The target is YtrA, a helix-turn-helix transcriptional repressor from Candidatus Cloacimonadota. The site on it is mostly helical, and the binder is a nanobody of 122 residues.

Target sequence: MKIFNAEAPIYLQLRQHIEELILDKALQEEEAIPSIRVMSRDYKLNPITVGNALSSLVDEGILYKKRGVGMYVSPDARQLIIATRGKDFVKEKLEPVLVNARQLEVPKEELYRIIDDIYGGKDE

Starting nanobody: AVQLQASGGGFVQPGGSLRLSCAASGFSVSTANFGWFRQAPGKEREFVSAIIVNFDDTYYADSVKGRFTISRDNSKNTVYLQMNSLRAEDTATYYCAASVKIGGTLLVKEYWGQGTQVTVSS

Modelled complex:
């Protein structure tokens, strides 16, 4: 499985991948996630790398551990991810893209159409 | 200053045992993920064993499972690797490493100890 690149530490990329699965509802609240052993095998990562990613998600309350059973997606995980990652999204990700769009003379009306398409699309 | 001091290596015959120690300073071993890695001459460094703080779980490479045991002693601020039934293929320089959380962030900083040589030969 090839979902990692060299641009950032692998444990941060794995954390982000898990967050994206939760945002997309591919992992649902209270759903069990694979064990560190299974993830290490499937992603071909050592357990320390997987552990760093999962420990950070537990520390932030996105995942929780049932002692002796495993780890689960917290019931408020999706909302917590939205709140924390959305805070800087507009300034750090969206504004630079819109500045570039203006530099490339993308008409404002086209931007509005794209927004309408994305926000008005199906929820699945 | 964060430091890791690895020790306990030596010369041993096949089937013998050694216990490696990784003494930590500048942070508590109870707050970090630890691993043992090894590197034989001309080979890449490879994973041997890990102990993960949030889960109190231990992990082992297939080649050492059942023979090596990683443990943590919080009172001595030290992580151990008990190596039993040693084989010639276990000959390597062994390194301990810790992932120490950068306060208040999701980031970790990786620290490495000096290597300790383990030689298994008849």
């Amino acid at each position: 499985m090839k979902i990692f690149n060299a641009e950032a530490p692998i444990y941060l990329q794995l954390r982000q991948h898990i967050e994206e699965l939760i945002l997309d509802k591919a992992l649902q609240e209270e759903e069990a996630i694979p064990s560190i052993r299974v993830m290490s095998r499937d992603y071909k990562l050592n357990p320390i790398t997987v552990g760093n990613a999962l420990s950070s998600l537990v520390d932030e309350g996105i995942l929780y551990k049932k002692r002796g059973v495993g780890m689960y997606v917290s019931p408020d995980a999706r909302q917590l991810i939205i709140a924390t990652r959305g805070k800087d999204f507009v300034k750090e990700k969206l504004e630079p893209v819109l500045v570039n769009a203006r530099q490339l003379e993308v008409p404002k009306e086209e931007l509005y159409r794209i927004i309408d398409d994305i926000y008005g699309g199906k929820d699945e | 200053a964060v430091q890791l001091q690895a020790s306990g290596g030596g010369f041993v015959q096949p089937g013998g045992s050694l216990r490696l120690s990784c003494a930590a300073s500048g942070f508590s071993v109870s707050t970090a993920n630890f691993g043992w890695f090894r590197q034989a001459p001309g080979k890449e460094r490879e994973f041997v064993s890990a102990i993960i703080v949030n889960f109190d779980d231990t992990y082992y490479a297939d080649s050492v499972k059942g023979r090596f045991t990683i443990s943590r002693d919080n009172s001595k601020n030290t992580v151990y690797l008990q190596m039993n039934s040693l084989r010639a293929e276990d000959t390597a320089t062994y390194y301990c490493a810790a992932s120490v959380k950068i306060g208040g962030t999701l980031l970790v900083k990786e620290y490495w100890g000096q290597g300790t040589q383990v030689t298994v030969s008849s």

The target's helices offer greasy side chains such as Y11, I36, P47, I48 and V58, polar ones such as N52, S55 and S56, and the charges of R15, R37, D59 and E60. Its strands add K65 and M71, and a loop adds N46. Numbering runs sequentially along each chain, with no antibody scheme, and every edit is to the binder. All structures and outcomes here are computed predictions, not measurements.

Would S99D likely compromise the binder's hold on the target? Yes, the predicted hold is far weaker than the start's. Binder S99, in CDR3, hydrogen-bonds to target N52. With aspartate, the complex cannot be modelled confidently, perhaps because a charge is hard to bury where a small hydroxyl fits.

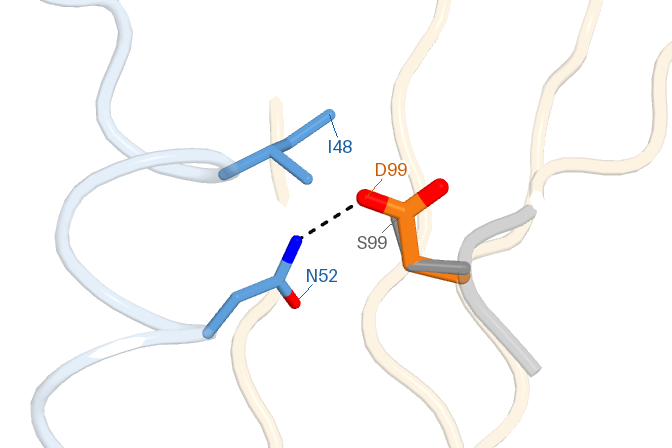
S99D near target I48 and N52, with the old side chain gray, the new one orange and target residues blue. In every panel, a dashed line is a polar contact in that particular model; only those that persist from model to model count as bonds in the text.

What's the verdict on L107W? Unfavourable, with weaker predicted binding. This CDR3 leucine rests against target L12. Tryptophan may be too bulky there, but it yields no reliable structure to inspect.

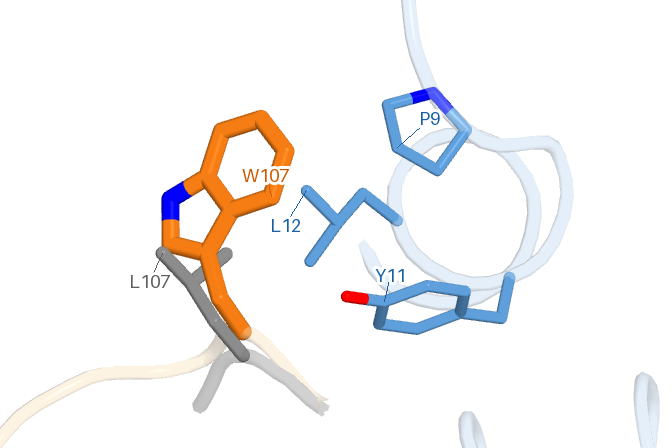
L107W beside target P9, Y11 and L12.

How does L106S affect recognition of the target? Predicted recognition improves, and this variant replaces the start as the current lead. The CDR3 leucine only leans on target E60. Serine keeps that contact and hydrogen-bonds to target R15, S56 and E60, while its backbone also bonds to S56. A small hydroxyl appears to suit this polar patch better than a hydrocarbon does.

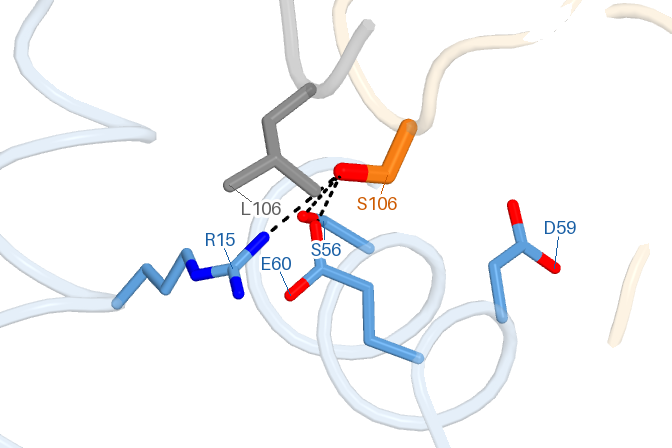
L106S among target R15, S56, D59 and E60.

True or false: F55L/Y59W would cost the current lead some binding. True, binding is predicted to fall. In CDR2, leucine keeps phenylalanine's contacts with target I36, L54 and M71 and adds a backbone hydrogen bond to target K65. Tryptophan keeps target I36 and R37 but loses P47. Binder N54 gains a bond to target D59, while binder F47 leaves target N46. The larger ring may fit poorly, though neither edit is tested alone.

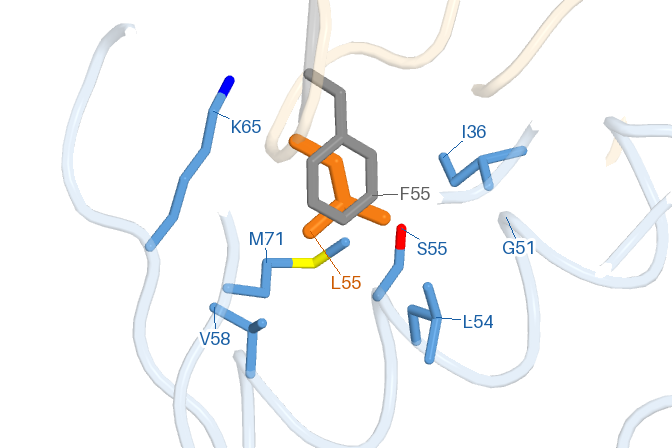
F55L with target I36, L54, K65 and M71.

Relative to the current lead, would N33D/S99N raise or lower binding? Lower it sharply, the prediction says. Binder N33 in CDR1 and S99 in CDR3 both hydrogen-bond to target N52, and changing them together leaves no trustworthy model of the complex. Those bonds may tolerate little change in charge or length, but the blame cannot be divided.

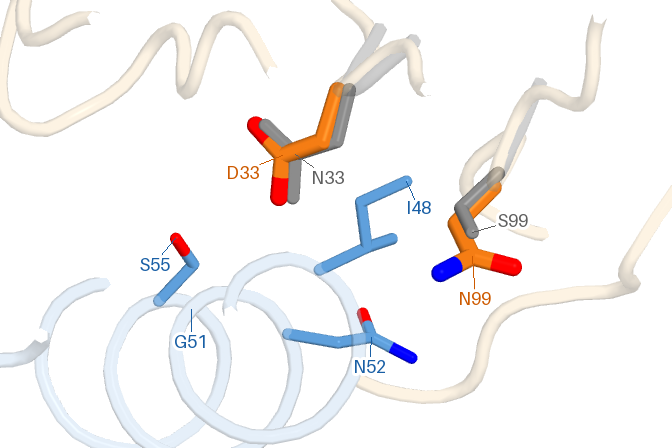
N33D/S99N around target I48, G51, N52 and S55.

Is L107P likely to loosen the binder's hold? Yes, a looser hold is expected. Leucine's contact with target L12 gives way to a faint brush against target Y11, and neighbouring binder S106 loses its hydrogen bonds to target R15 and E60. Proline restricts the backbone, which plausibly pulls that neighbour out of position.

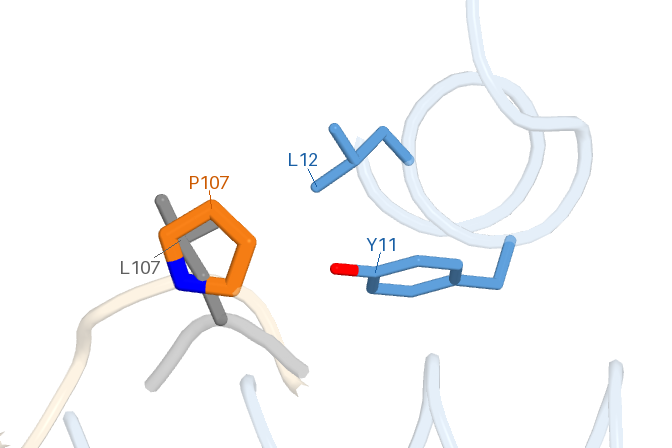
L107P beside target Y11 and L12.

What's the verdict on F55D? Neutral: predicted binding is about the same, and the current lead stays. The ring's packing against target I36, L54 and M71 disappears, aspartate finds no lasting partner, and binder N54 loses its bonds to target S55 and K65. The contacts don't explain why this costs so little.

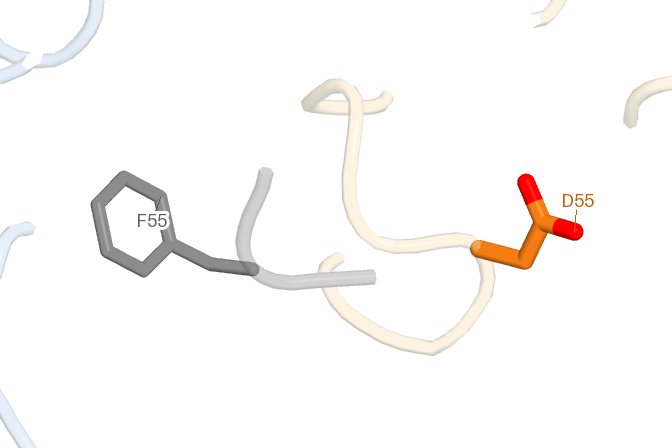
F55D, with the old binder laid onto the new pose.

What does F55M/V108F do to recognition? It looks essentially the same in the model, so neither edit is kept. Methionine retains target I36 and M71 but not L54. In CDR3, phenylalanine preserves valine's backbone bond to target Y11 and its packing with Y11 and N52, and also reaches target S55. Target R37 gains a salt bridge with binder D57 and a backbone bond with binder T58, and is no longer near the like charge of binder K65. Added contacts need not add up to an advantage.

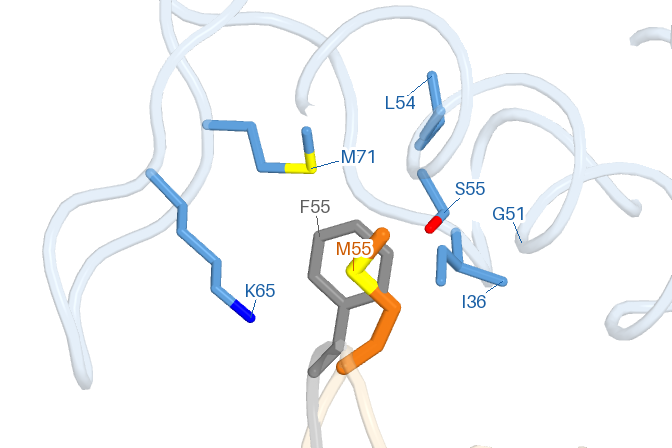
F55M with target I36, L54, K65 and M71.

True or false: G35M would cost the binder some binding. True, and the predicted loss is large. This CDR1 glycine only grazes target I48, yet with methionine no dependable bound arrangement emerges. There may simply be no room for a long side chain.

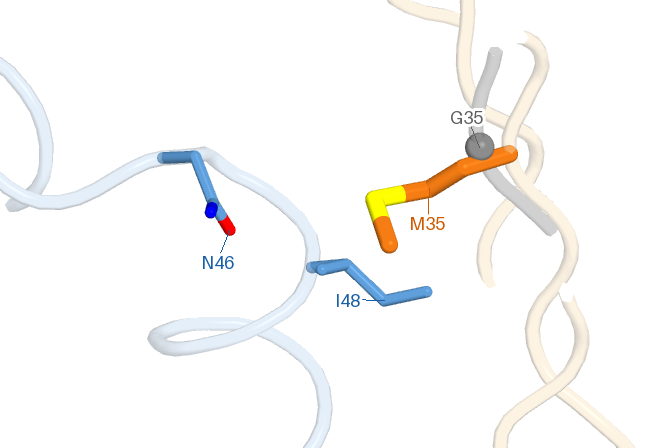
G35M near target N46 and I48.

Would N54I/Y59F be expected to raise or lower binding? Raise it, most likely, and both CDR2 edits join the current lead. Isoleucine gives up asparagine's hydrogen bond to target S55 but still lies against it, keeps the backbone bond to target K65, and reaches the greasy target V58 and M71. Phenylalanine covers target I36, R37 and P47 just as tyrosine does. Binder F55 shifts from target I36 and L54 to G70. The new hydrophobic packing is a plausible cause, but the two edits are not separated.

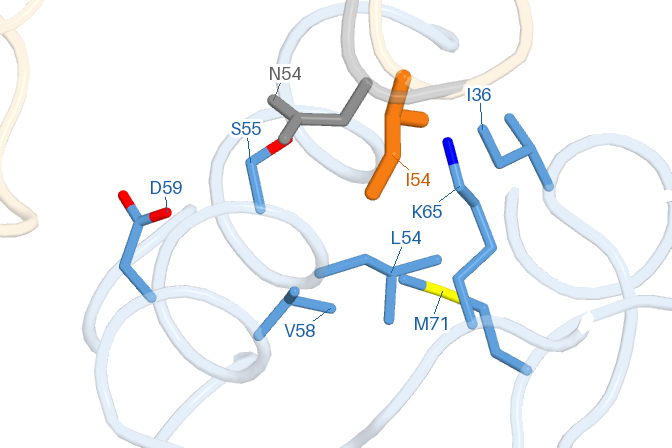
N54I among target S55, V58, K65 and M71.

Would I54Y/V108S compromise the binder's hold? Yes, severely, by this prediction. Tyrosine loses target M71 and gains a hydrogen bond to target D59. Serine keeps the backbone bond to target Y11 but loses valine's packing against Y11 and N52. Both edits give up packing, and either or both may be responsible.

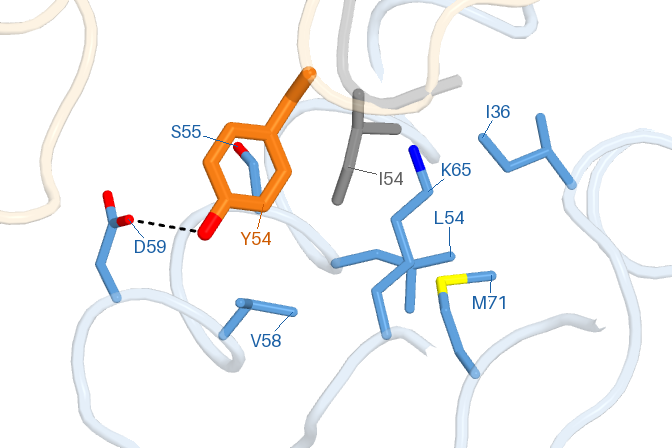
I54Y among target S55, V58, D59, K65 and M71.

And the verdict on I54E? Neutral, with computed binding about unchanged, so isoleucine stays. Glutamate leaves target S55, V58 and M71, but lies along target K65 and forms a salt bridge with it, the backbone bond intact. Where a greasy patch borders a lysine, charge pairing can apparently stand in for hydrophobic contact.

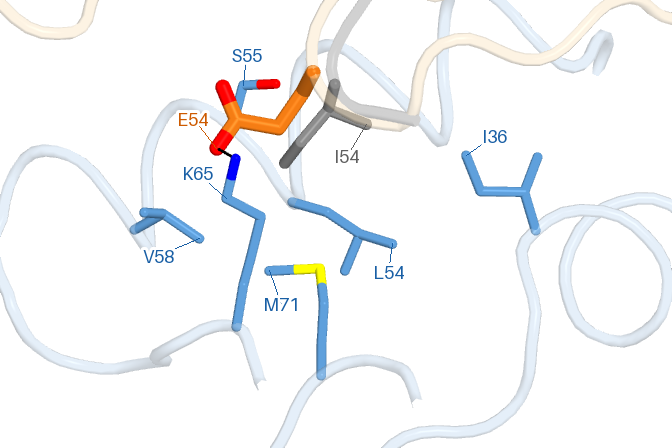
I54E with target S55, V58, K65 and M71.

How does recognition respond to K101E/V108T? It is predicted to suffer. Binder K101, in CDR3, forms a salt bridge with target D59, and glutamate puts a like charge there instead. Threonine, though shaped like valine, loses the packing against target Y11 and N52 and keeps only the backbone bond. Either change could account for the decline.

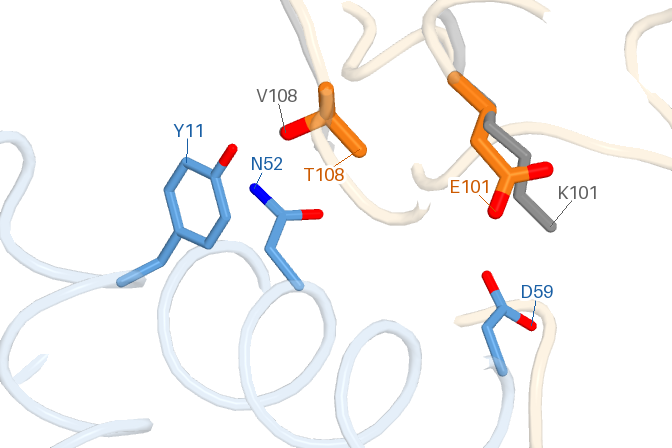
K101E/V108T with target Y11, N52 and D59.

True or false: F34T would cost the binder some binding. False; it is predicted to gain binding, and the edit enters the current lead. Old and new residues alike scarcely reach target I48 from this CDR1 position, although binder F55 regains target I36. The direct contacts don't explain the gain, which may come from a change in how the loops sit.

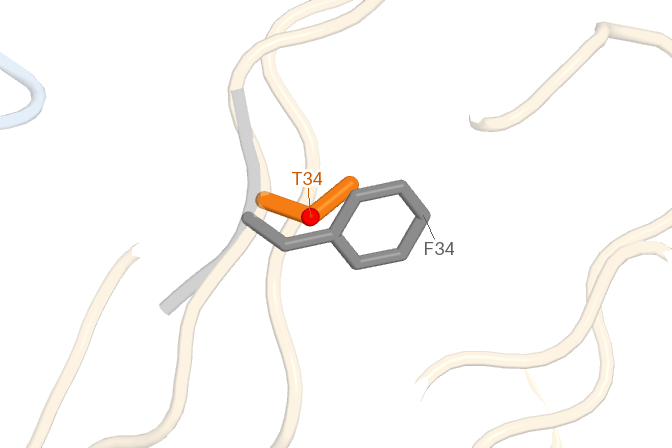
A close-up of F34T in the binder.

Relative to the current lead, would V108S raise or lower binding? Lower it, the model predicts. The backbone bond to target Y11 survives, while packing against target Y11 and N52 is lost. With the edit now isolated, we can infer that valine's nonpolar side chain contributes something the backbone bond cannot supply.

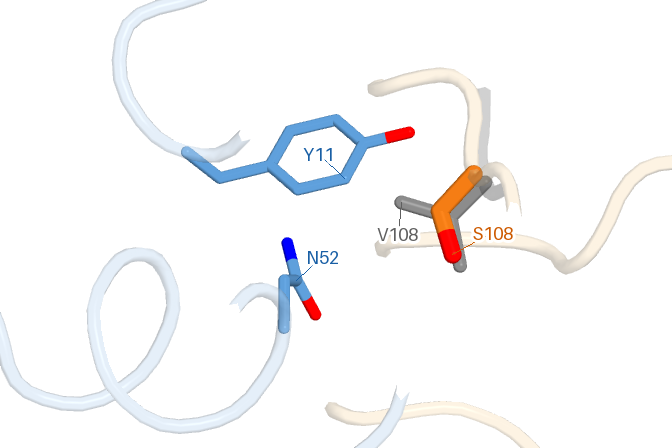
V108S beside target Y11 and N52.

Would F55D compromise the hold of the current lead, which now carries I54? Unlikely; the predicted hold stays about the same, and the edit is not kept. Phenylalanine touches target I36, K65 and M71, whereas aspartate touches only I36. Once again, the ring seems to matter less than its contacts suggest.

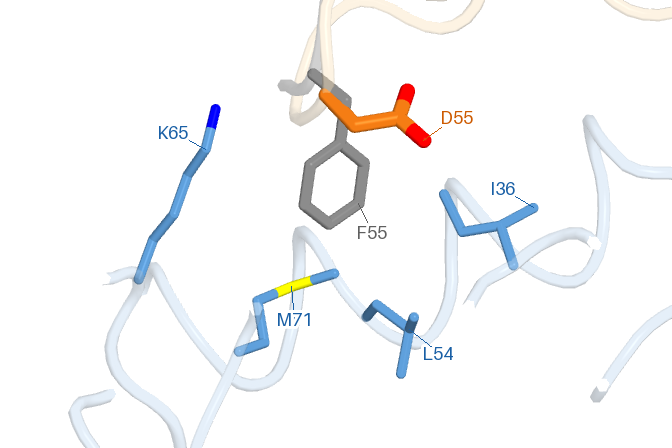
F55D with target I36, L54, K65 and M71.

What's the verdict on I52Y? Unfavourable, with weaker binding expected. This CDR2 isoleucine nestles against target P47 and I48. Tyrosine reaches target I36 and G51 and bonds to the backbone of P47, but loses I48. Other contacts form nearby, yet binder I54 loses its backbone bond to target K65, and binder F47 and F55 leave target N46 and I36 respectively. The larger ring probably displaces its neighbours.

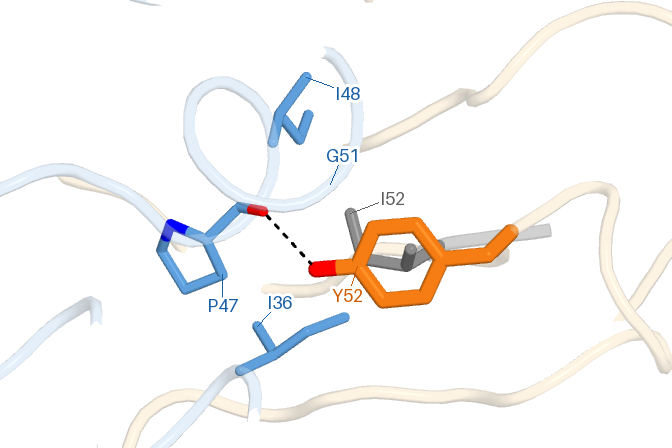
I52Y among target I36, P47, I48 and G51.

The best design overall carries F34T/N54I/Y59F/L106S. Its interface is modelled with confidence, and its predicted binding is far better than the start's.

Final nanobody: AVQLQASGGGFVQPGGSLRLSCAASGFSVSTANTGWFRQAPGKEREFVSAIIVIFDDTFYADSVKGRFTISRDNSKNTVYLQMNSLRAEDTATYYCAASVKIGGTSLVKEYWGQGTQVTVSS

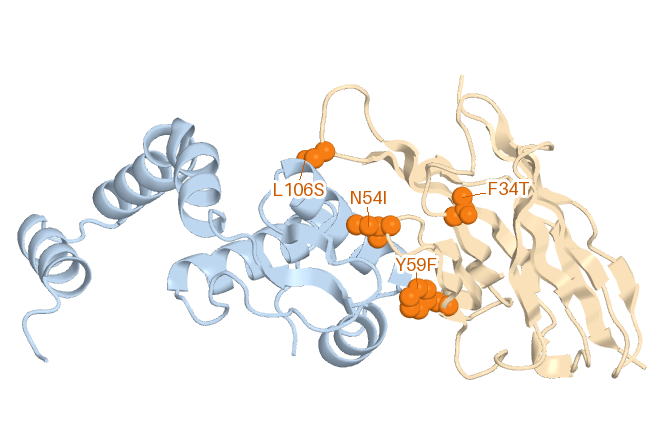
The final complex, with the target pale blue, the binder pale orange and side chains that differ from the start as orange spheres.

So what does this target want from a binder? In CDR3, the predictions favour serine at binder 106 to bond with target R15, S56 and E60, leucine at 107 against target L12, and a nonpolar side chain at 108 against target Y11. They also favour keeping the neutral binder pair N33 and S99 on target N52, and probably a positive charge at binder 101 opposite target D59.

Around target I36, P47 and I48, the favoured surface is hydrophobic, made of binder framework residues F37 and F47 together with A50, I52 and F59 from CDR2. Binder 54 does about equally well with isoleucine facing target V58 and M71 or glutamate pairing with target K65. Binder 55 is tolerant, and threonine is preferred to phenylalanine at binder 34. The predictions argue against a negative charge at binder 99, added bulk at 35 or 52, tryptophan or proline at 107, and small polar side chains at 108.